Side-chain variants of a minibinder against 5-formyltetrahydrofolate cyclo-ligase

The starting design was a helical minibinder of 89 residues that could not be placed with confidence on its target, 5-formyltetrahydrofolate cyclo-ligase from Amphibacillus. All structures and outcomes described here were computed, and none was tested by experiment.

Target sequence: MMVHSKKVLREKMLSRLKNLSKSKREEINTDLHKQLFIQSDWQQAKTIGITISLNHEWDTWPIIEKAWQEKKNVVVPKCNPIDRSMTFHQISSKDDLEVQYYHLMEPIESKTKKVSADQIDLLIVPGVVFDHNHYRIGHGGGYYDRYLSKVDLQTISLVWQGQLVDKIEINQYDQPVSKLIVSTVN

Starting binder sequence: NNSESFDYYEFLDFVRLAATLAKRGIISEEKAKELVKNYKETKGSAPDSLEALYEEAKKTGKPEHREFVRKVARLFKEYDPSFDLSKFQ

Co-folded model of the target and the binder:
């Protein structure tokens, strides 16, 4: 079944990512970050949308810090689990985030400005499995597919070559990203 | 470990849901922490853990609390067609 197949692919890839050595993970992170910072999309963006990375995701903190060093605005998502929607909120420091259970970090609504999609110049989209048509299998909630279906944004995903598969079976609700940055570190 | 299929991101969605329900007063913060810990320690089945949240929401007697959890269950069904909605009446 298509849904069963996506869940199996995601689980297998999460296991593969978990088993990467610390040194290899660091090498991939460094490569991805360097490739991102030379993109014209990055250089021209005034406002960057990005997640606070968790678990075995590629590390987004150096990207956030670089954006602040370059005087860019950084907006991060707050997820609504009831309807699977996301809102993006501008953060200026770690003090604008609250830590939930198990290190989940989200913006503090009372301290942060909500930012609409038309104010986001570049959105960095997480994923677990990617194909060469820029489709992805994400983290199971459909948050990004729902968000991207309602907006027109420049999107980039950071991908290690081990996350690429030949084809992901898609349906009418799956949304591709505009560009993949791929690290070929072995 | 109760399953090779444990998906840490499904766990994080459960964490978000439990925290949201606690913030809205649908479950206590103490109960939310207990359920999240239980999920992680058992590498829990998302259906069983969501059912536990539904039972807690039912105790308030407010239909909108049950409906919040029902909406999440319907989204689980979209992602996993084998998910059984019958317990979320």

Each variant carried one mutation in the binder and was compared with the design it was made from, the best up to that point, here called the template.

The first mutation, Y8V, shortened an aromatic residue in helix 1 whose partners, like all those of the starting design, were undefined. Versus the template, Y8V was predicted to bind about equally well. Its placement remained uncertain, and the mutation was not kept.

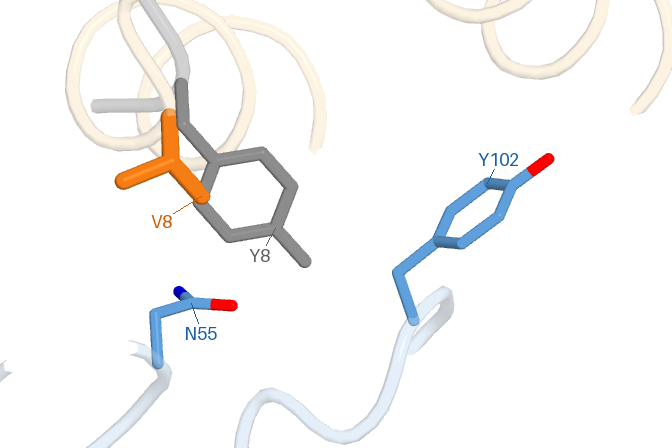
Binder mutation Y8V with target N55 and Y102, showing the old side chain in gray, the new one in orange and the target residues in blue. Throughout, dashed lines are the polar contacts of just the one model drawn; the discussion ignores those that don't recur across predictions.

Y9A removed the neighbouring ring in helix 1. The modelled affinity of this variant roughly matched that of the template. No reliable contacts emerged for the alanine, and Y9 was retained.

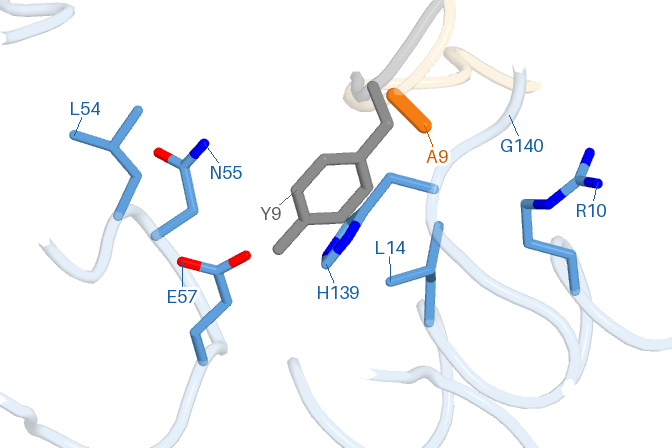
Binder mutation Y9A with target residues including L14, E57 and H139.

F11N replaced a hydrophobic ring in helix 1 with a small amide. The computed verdict was that binding worsened. With neither design securely placed, contacts could not explain the loss, and the template stood.

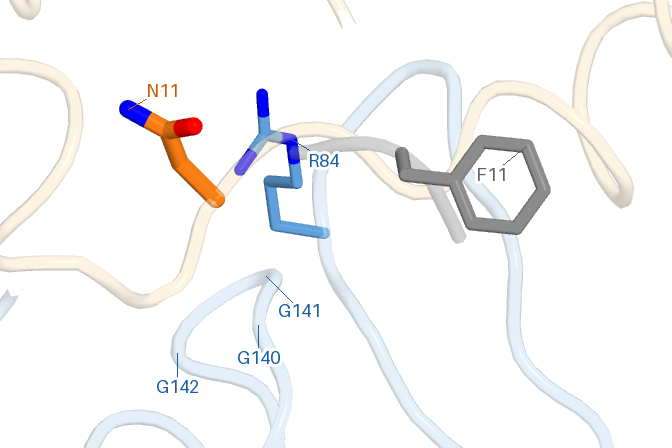
Binder mutation F11N, with the old binder laid onto the new pose, beside target R84, G140, G141 and G142.

F68W enlarged an aromatic side chain in helix 4. Under this mutation, the expected affinity hardly moved. The binder still lacked a dependable orientation, and the tryptophan was set aside.

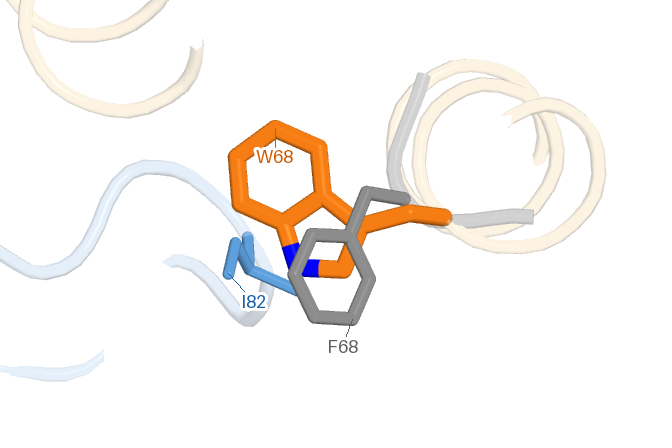
Binder mutation F68W with target I82.

A32S added a hydroxyl to a small residue in helix 2. When the variant was assessed against the template, its predicted binding was judged about equivalent. The serine had no assignable partners and was not carried forward.

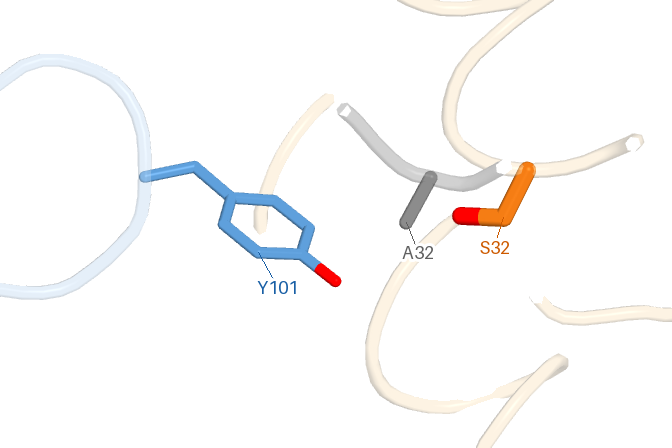
Binder mutation A32S with target Y101.

F11I exchanged the ring at position 11 for a branched aliphatic side chain. Versus the template, it was predicted to bind worse. The pose was again unresolved, but since both a polar and a hydrophobic replacement had lost ground, the size or flat shape of phenylalanine probably mattered. F11 stayed.

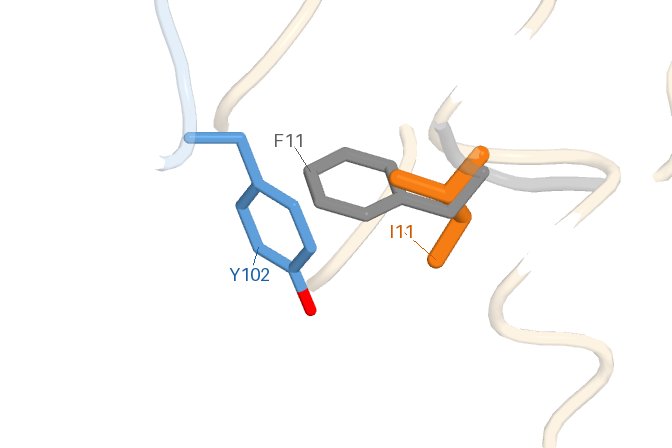
Binder mutation F11I with target Y102.

S5Y put a large ring in the loop before helix 1. This variant had a computed affinity close to that of the template. Its position on the target stayed in doubt, and the serine was kept.

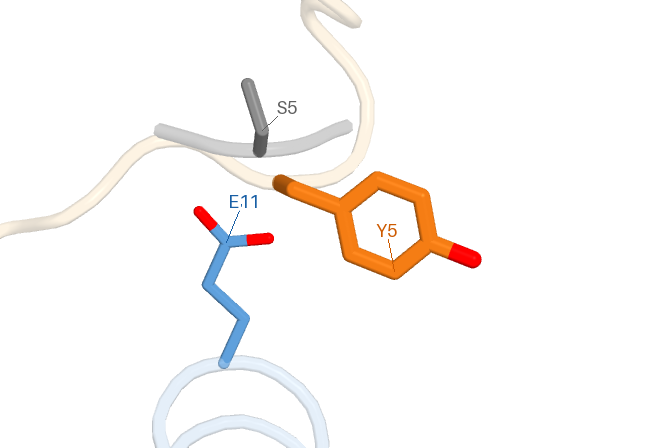
Binder mutation S5Y with target E11.

A19S made a small residue in helix 1 more polar. The verdict on predicted binding was that it held steady. There was no trustworthy interface to interpret, and the template was unchanged.

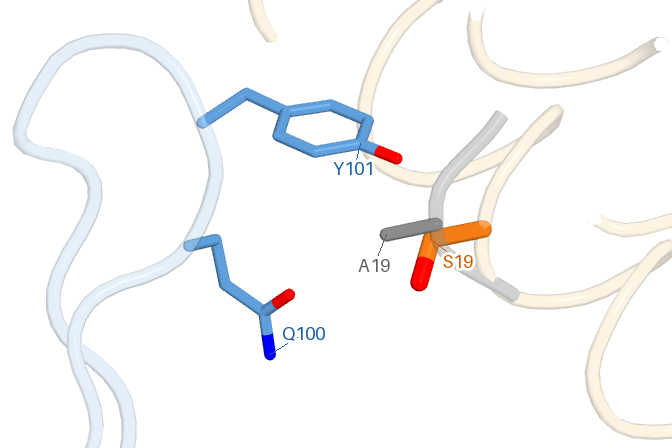
Binder mutation A19S with target Q100 and Y101.

A46Y replaced an alanine in helix 3, likewise without defined partners, with a tyrosine. Under this mutation, the predicted affinity moved sharply upward. The binder now took a well-defined pose, in which Y46 formed a hydrogen bond to target R84. Tyrosine carries a hydroxyl far beyond the reach of alanine, and this link may have helped to fix one orientation. The A46Y variant became the template.

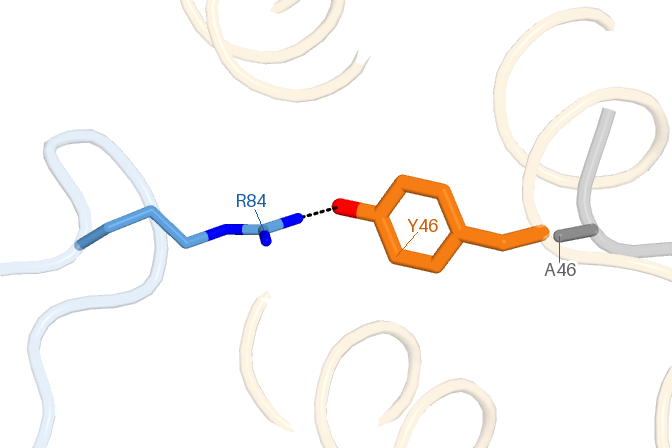
Binder mutation A46Y with target R84.

L17Y altered a leucine in helix 1 that lay against target P81. Set against the new template, its modelled binding was judged far worse. The tyrosine still touched P81 and added a hydrogen bond to its backbone, while binder Y9 lost one to the backbone of target L54. The larger ring may have fitted poorly where leucine had sat, at a cost the added bond did not repay. L17 was retained.

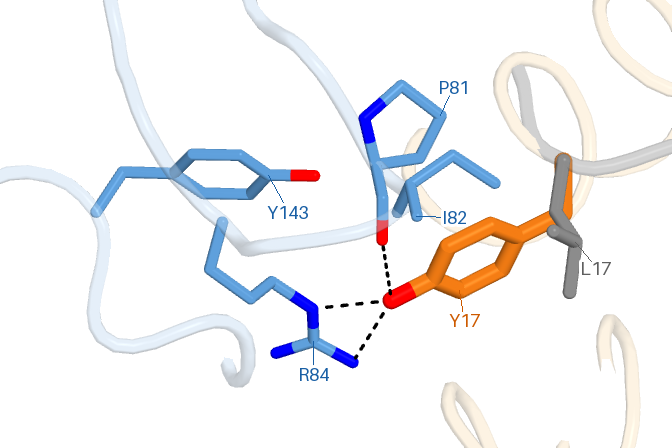
Binder mutation L17Y with target P81, I82, R84 and Y143.

K40E reversed the charge of a helix 2 residue that rested on target Y102. Versus the template, it was expected to bind about as well. The glutamate kept that contact and hydrogen-bonded to Y102, which also gained contact with binder V15. Either charge seemed acceptable here, perhaps because both side chains offered methylene groups to the ring. The mutation was not adopted.

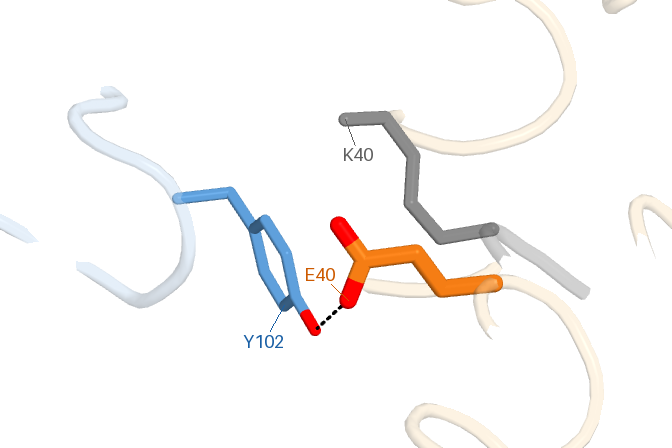
Binder mutation K40E with target Y102.

S5H changed the loop serine, which only grazed target E11. The variant's predicted affinity approximately matched the template's. Histidine made equally slight contact, binder K23 came near the similarly charged target K78, and the bond from binder Y9 to the target L54 backbone was lost. That loss was tolerated here, so it was unlikely by itself to explain the L17Y result. S5 stayed.

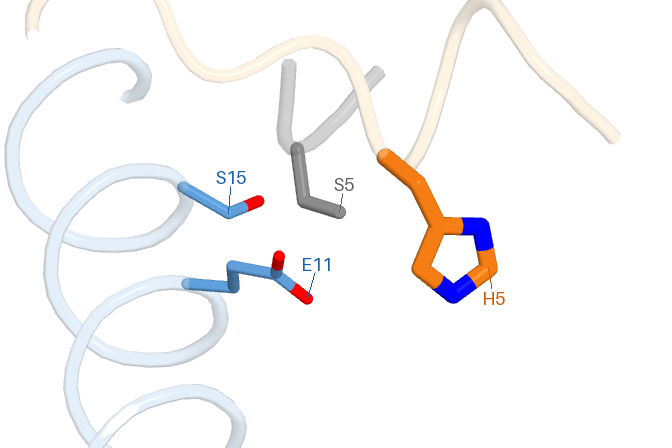
Binder mutation S5H with target E11 and S15.

L75S put a small polar residue in helix 4, where leucine had pressed against target D83. The computed verdict was that binding improved. The serine still touched D83 and formed a hydrogen bond to the backbone of target I82. Elsewhere, binder K71 met target I82 and binder Y79 met target G141, while binder E10 lost its salt bridge with target R10. A hydroxyl probably suited the acidic side chain and accessible backbone of this loop better than leucine did, and may have let the helix settle closer. The template became A46Y/L75S.

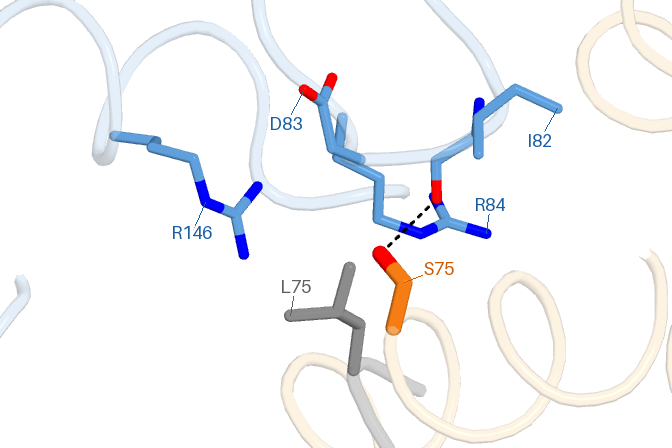
Binder mutation L75S with target I82, D83, R84 and R146.

F68T replaced a helix 4 ring that had only brushed target I82. Under this mutation, the modelled affinity moved upward. Although smaller, the threonine made fuller contact with I82. Its compact, branched shape presumably fitted where a ring could not, which was consistent with the lack of gain from F68W, though that variant had been made before the pose was defined. F68T was carried forward.

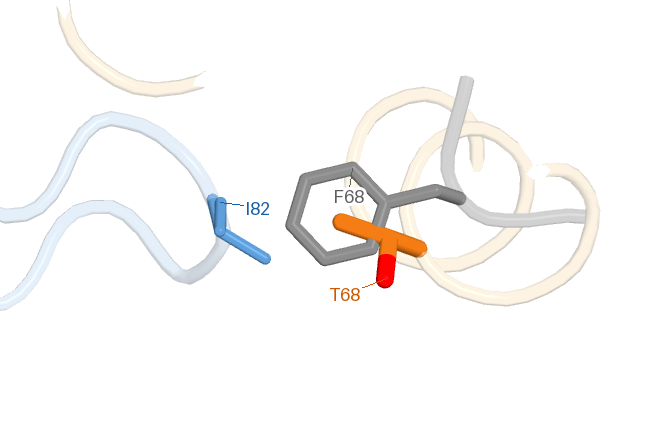
Binder mutation F68T with target I82.

Y9K changed a tyrosine that lay against target L14 and H139 and hydrogen-bonded to target E57. Compared with the template, its predicted binding was judged worse. The lysine touched E57 and H139 and formed a salt bridge with E57, but no longer reached L14. Binder Y79 also gained a hydrogen bond to target R10, and binder D7 was no longer close to the like charge of target E11. These apparent gains evidently fell short, probably because the ring supplied hydrophobic packing that a flexible chain could not. The neutral Y9A result had come from a template with no settled interface to lose. Y9 was kept.

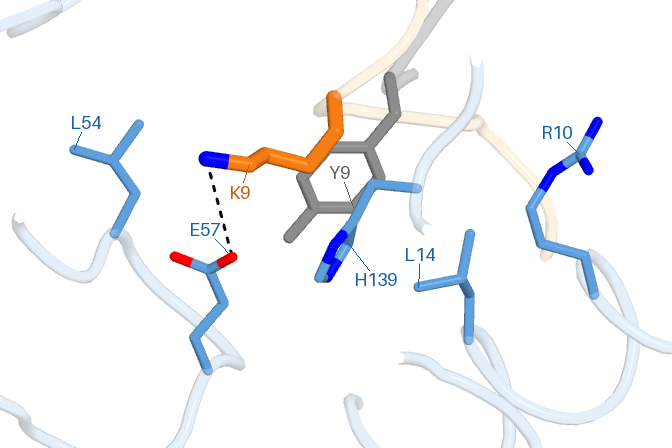
Binder mutation Y9K with target R10, L14, L54, E57 and H139.

F11E placed a carboxylate where phenylalanine had leaned on target Y102. Versus the template, it was predicted to bind far worse. The glutamate touched Y102 and hydrogen-bonded to it, but packing was lost between binder D13 and target Y143 and between binder K33 and target Y101. Target E11 gained contact with binder F6 and was relieved of the nearby charge of binder D7. Together with F11N and F11I, this suggested that position 11 needed its aromatic ring, possibly to support the surrounding interface as well as to meet Y102. The mutation was discarded.

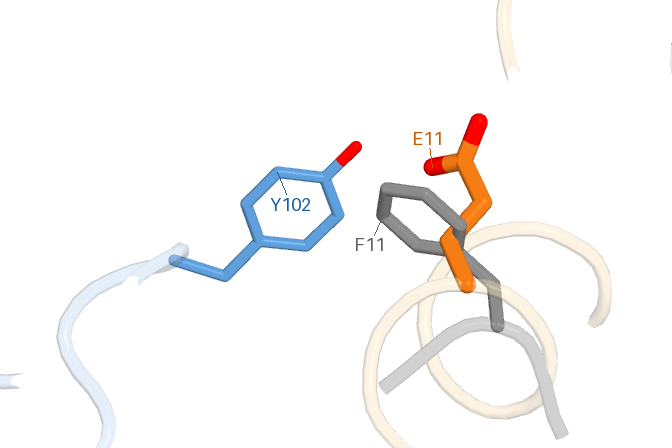
Binder mutation F11E with target Y102.

The best design overall was A46Y/F68T/L75S, which had a confidently modelled interface and was predicted to bind far better than the starting design.

Final binder sequence: NNSESFDYYEFLDFVRLAATLAKRGIISEEKAKELVKNYKETKGSYPDSLEALYEEAKKTGKPEHRETVRKVARSFKEYDPSFDLSKFQ

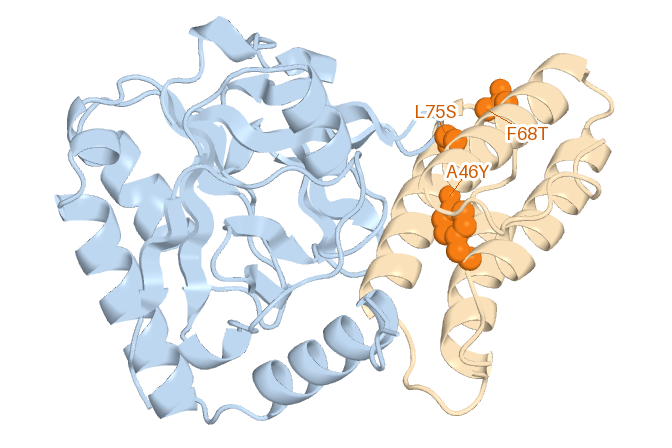
The whole final complex, with the target in pale blue, the binder in pale orange and the side chains changed by A46Y/F68T/L75S as orange spheres.

Taken together, the predictions favored a binder that closely fitted the target segment from P81 to R84. Tyrosine at binder position 46, hydrogen-bonded to R84, gave the largest gain. Small side chains were preferred at two sites in helix 4, with threonine at 68 against the I82 side chain and serine at 75 bonded to its backbone. Leucine at 17 suited P81 far better than tyrosine did. Beyond this segment, the predictions favored two aromatic residues in helix 1, with F11 against target Y102 and Y9 among target L14, E57 and H139. Salt bridges from binder D7, D13, R16 and E78 to target R10, R84, E106 and R146, respectively, also appeared in the final model, although no variant tested them directly.

The changes to avoid, on these predictions, were removing the ring at 11, exchanging the ring at 9 for lysine, and introducing a bulky ring at 17. Positions 5 and 40 were indifferent to the substitutions tried. An added hydrogen bond or salt bridge did not by itself raise predicted affinity, and appeared to help only where the side chain also suited the shape of the target surface.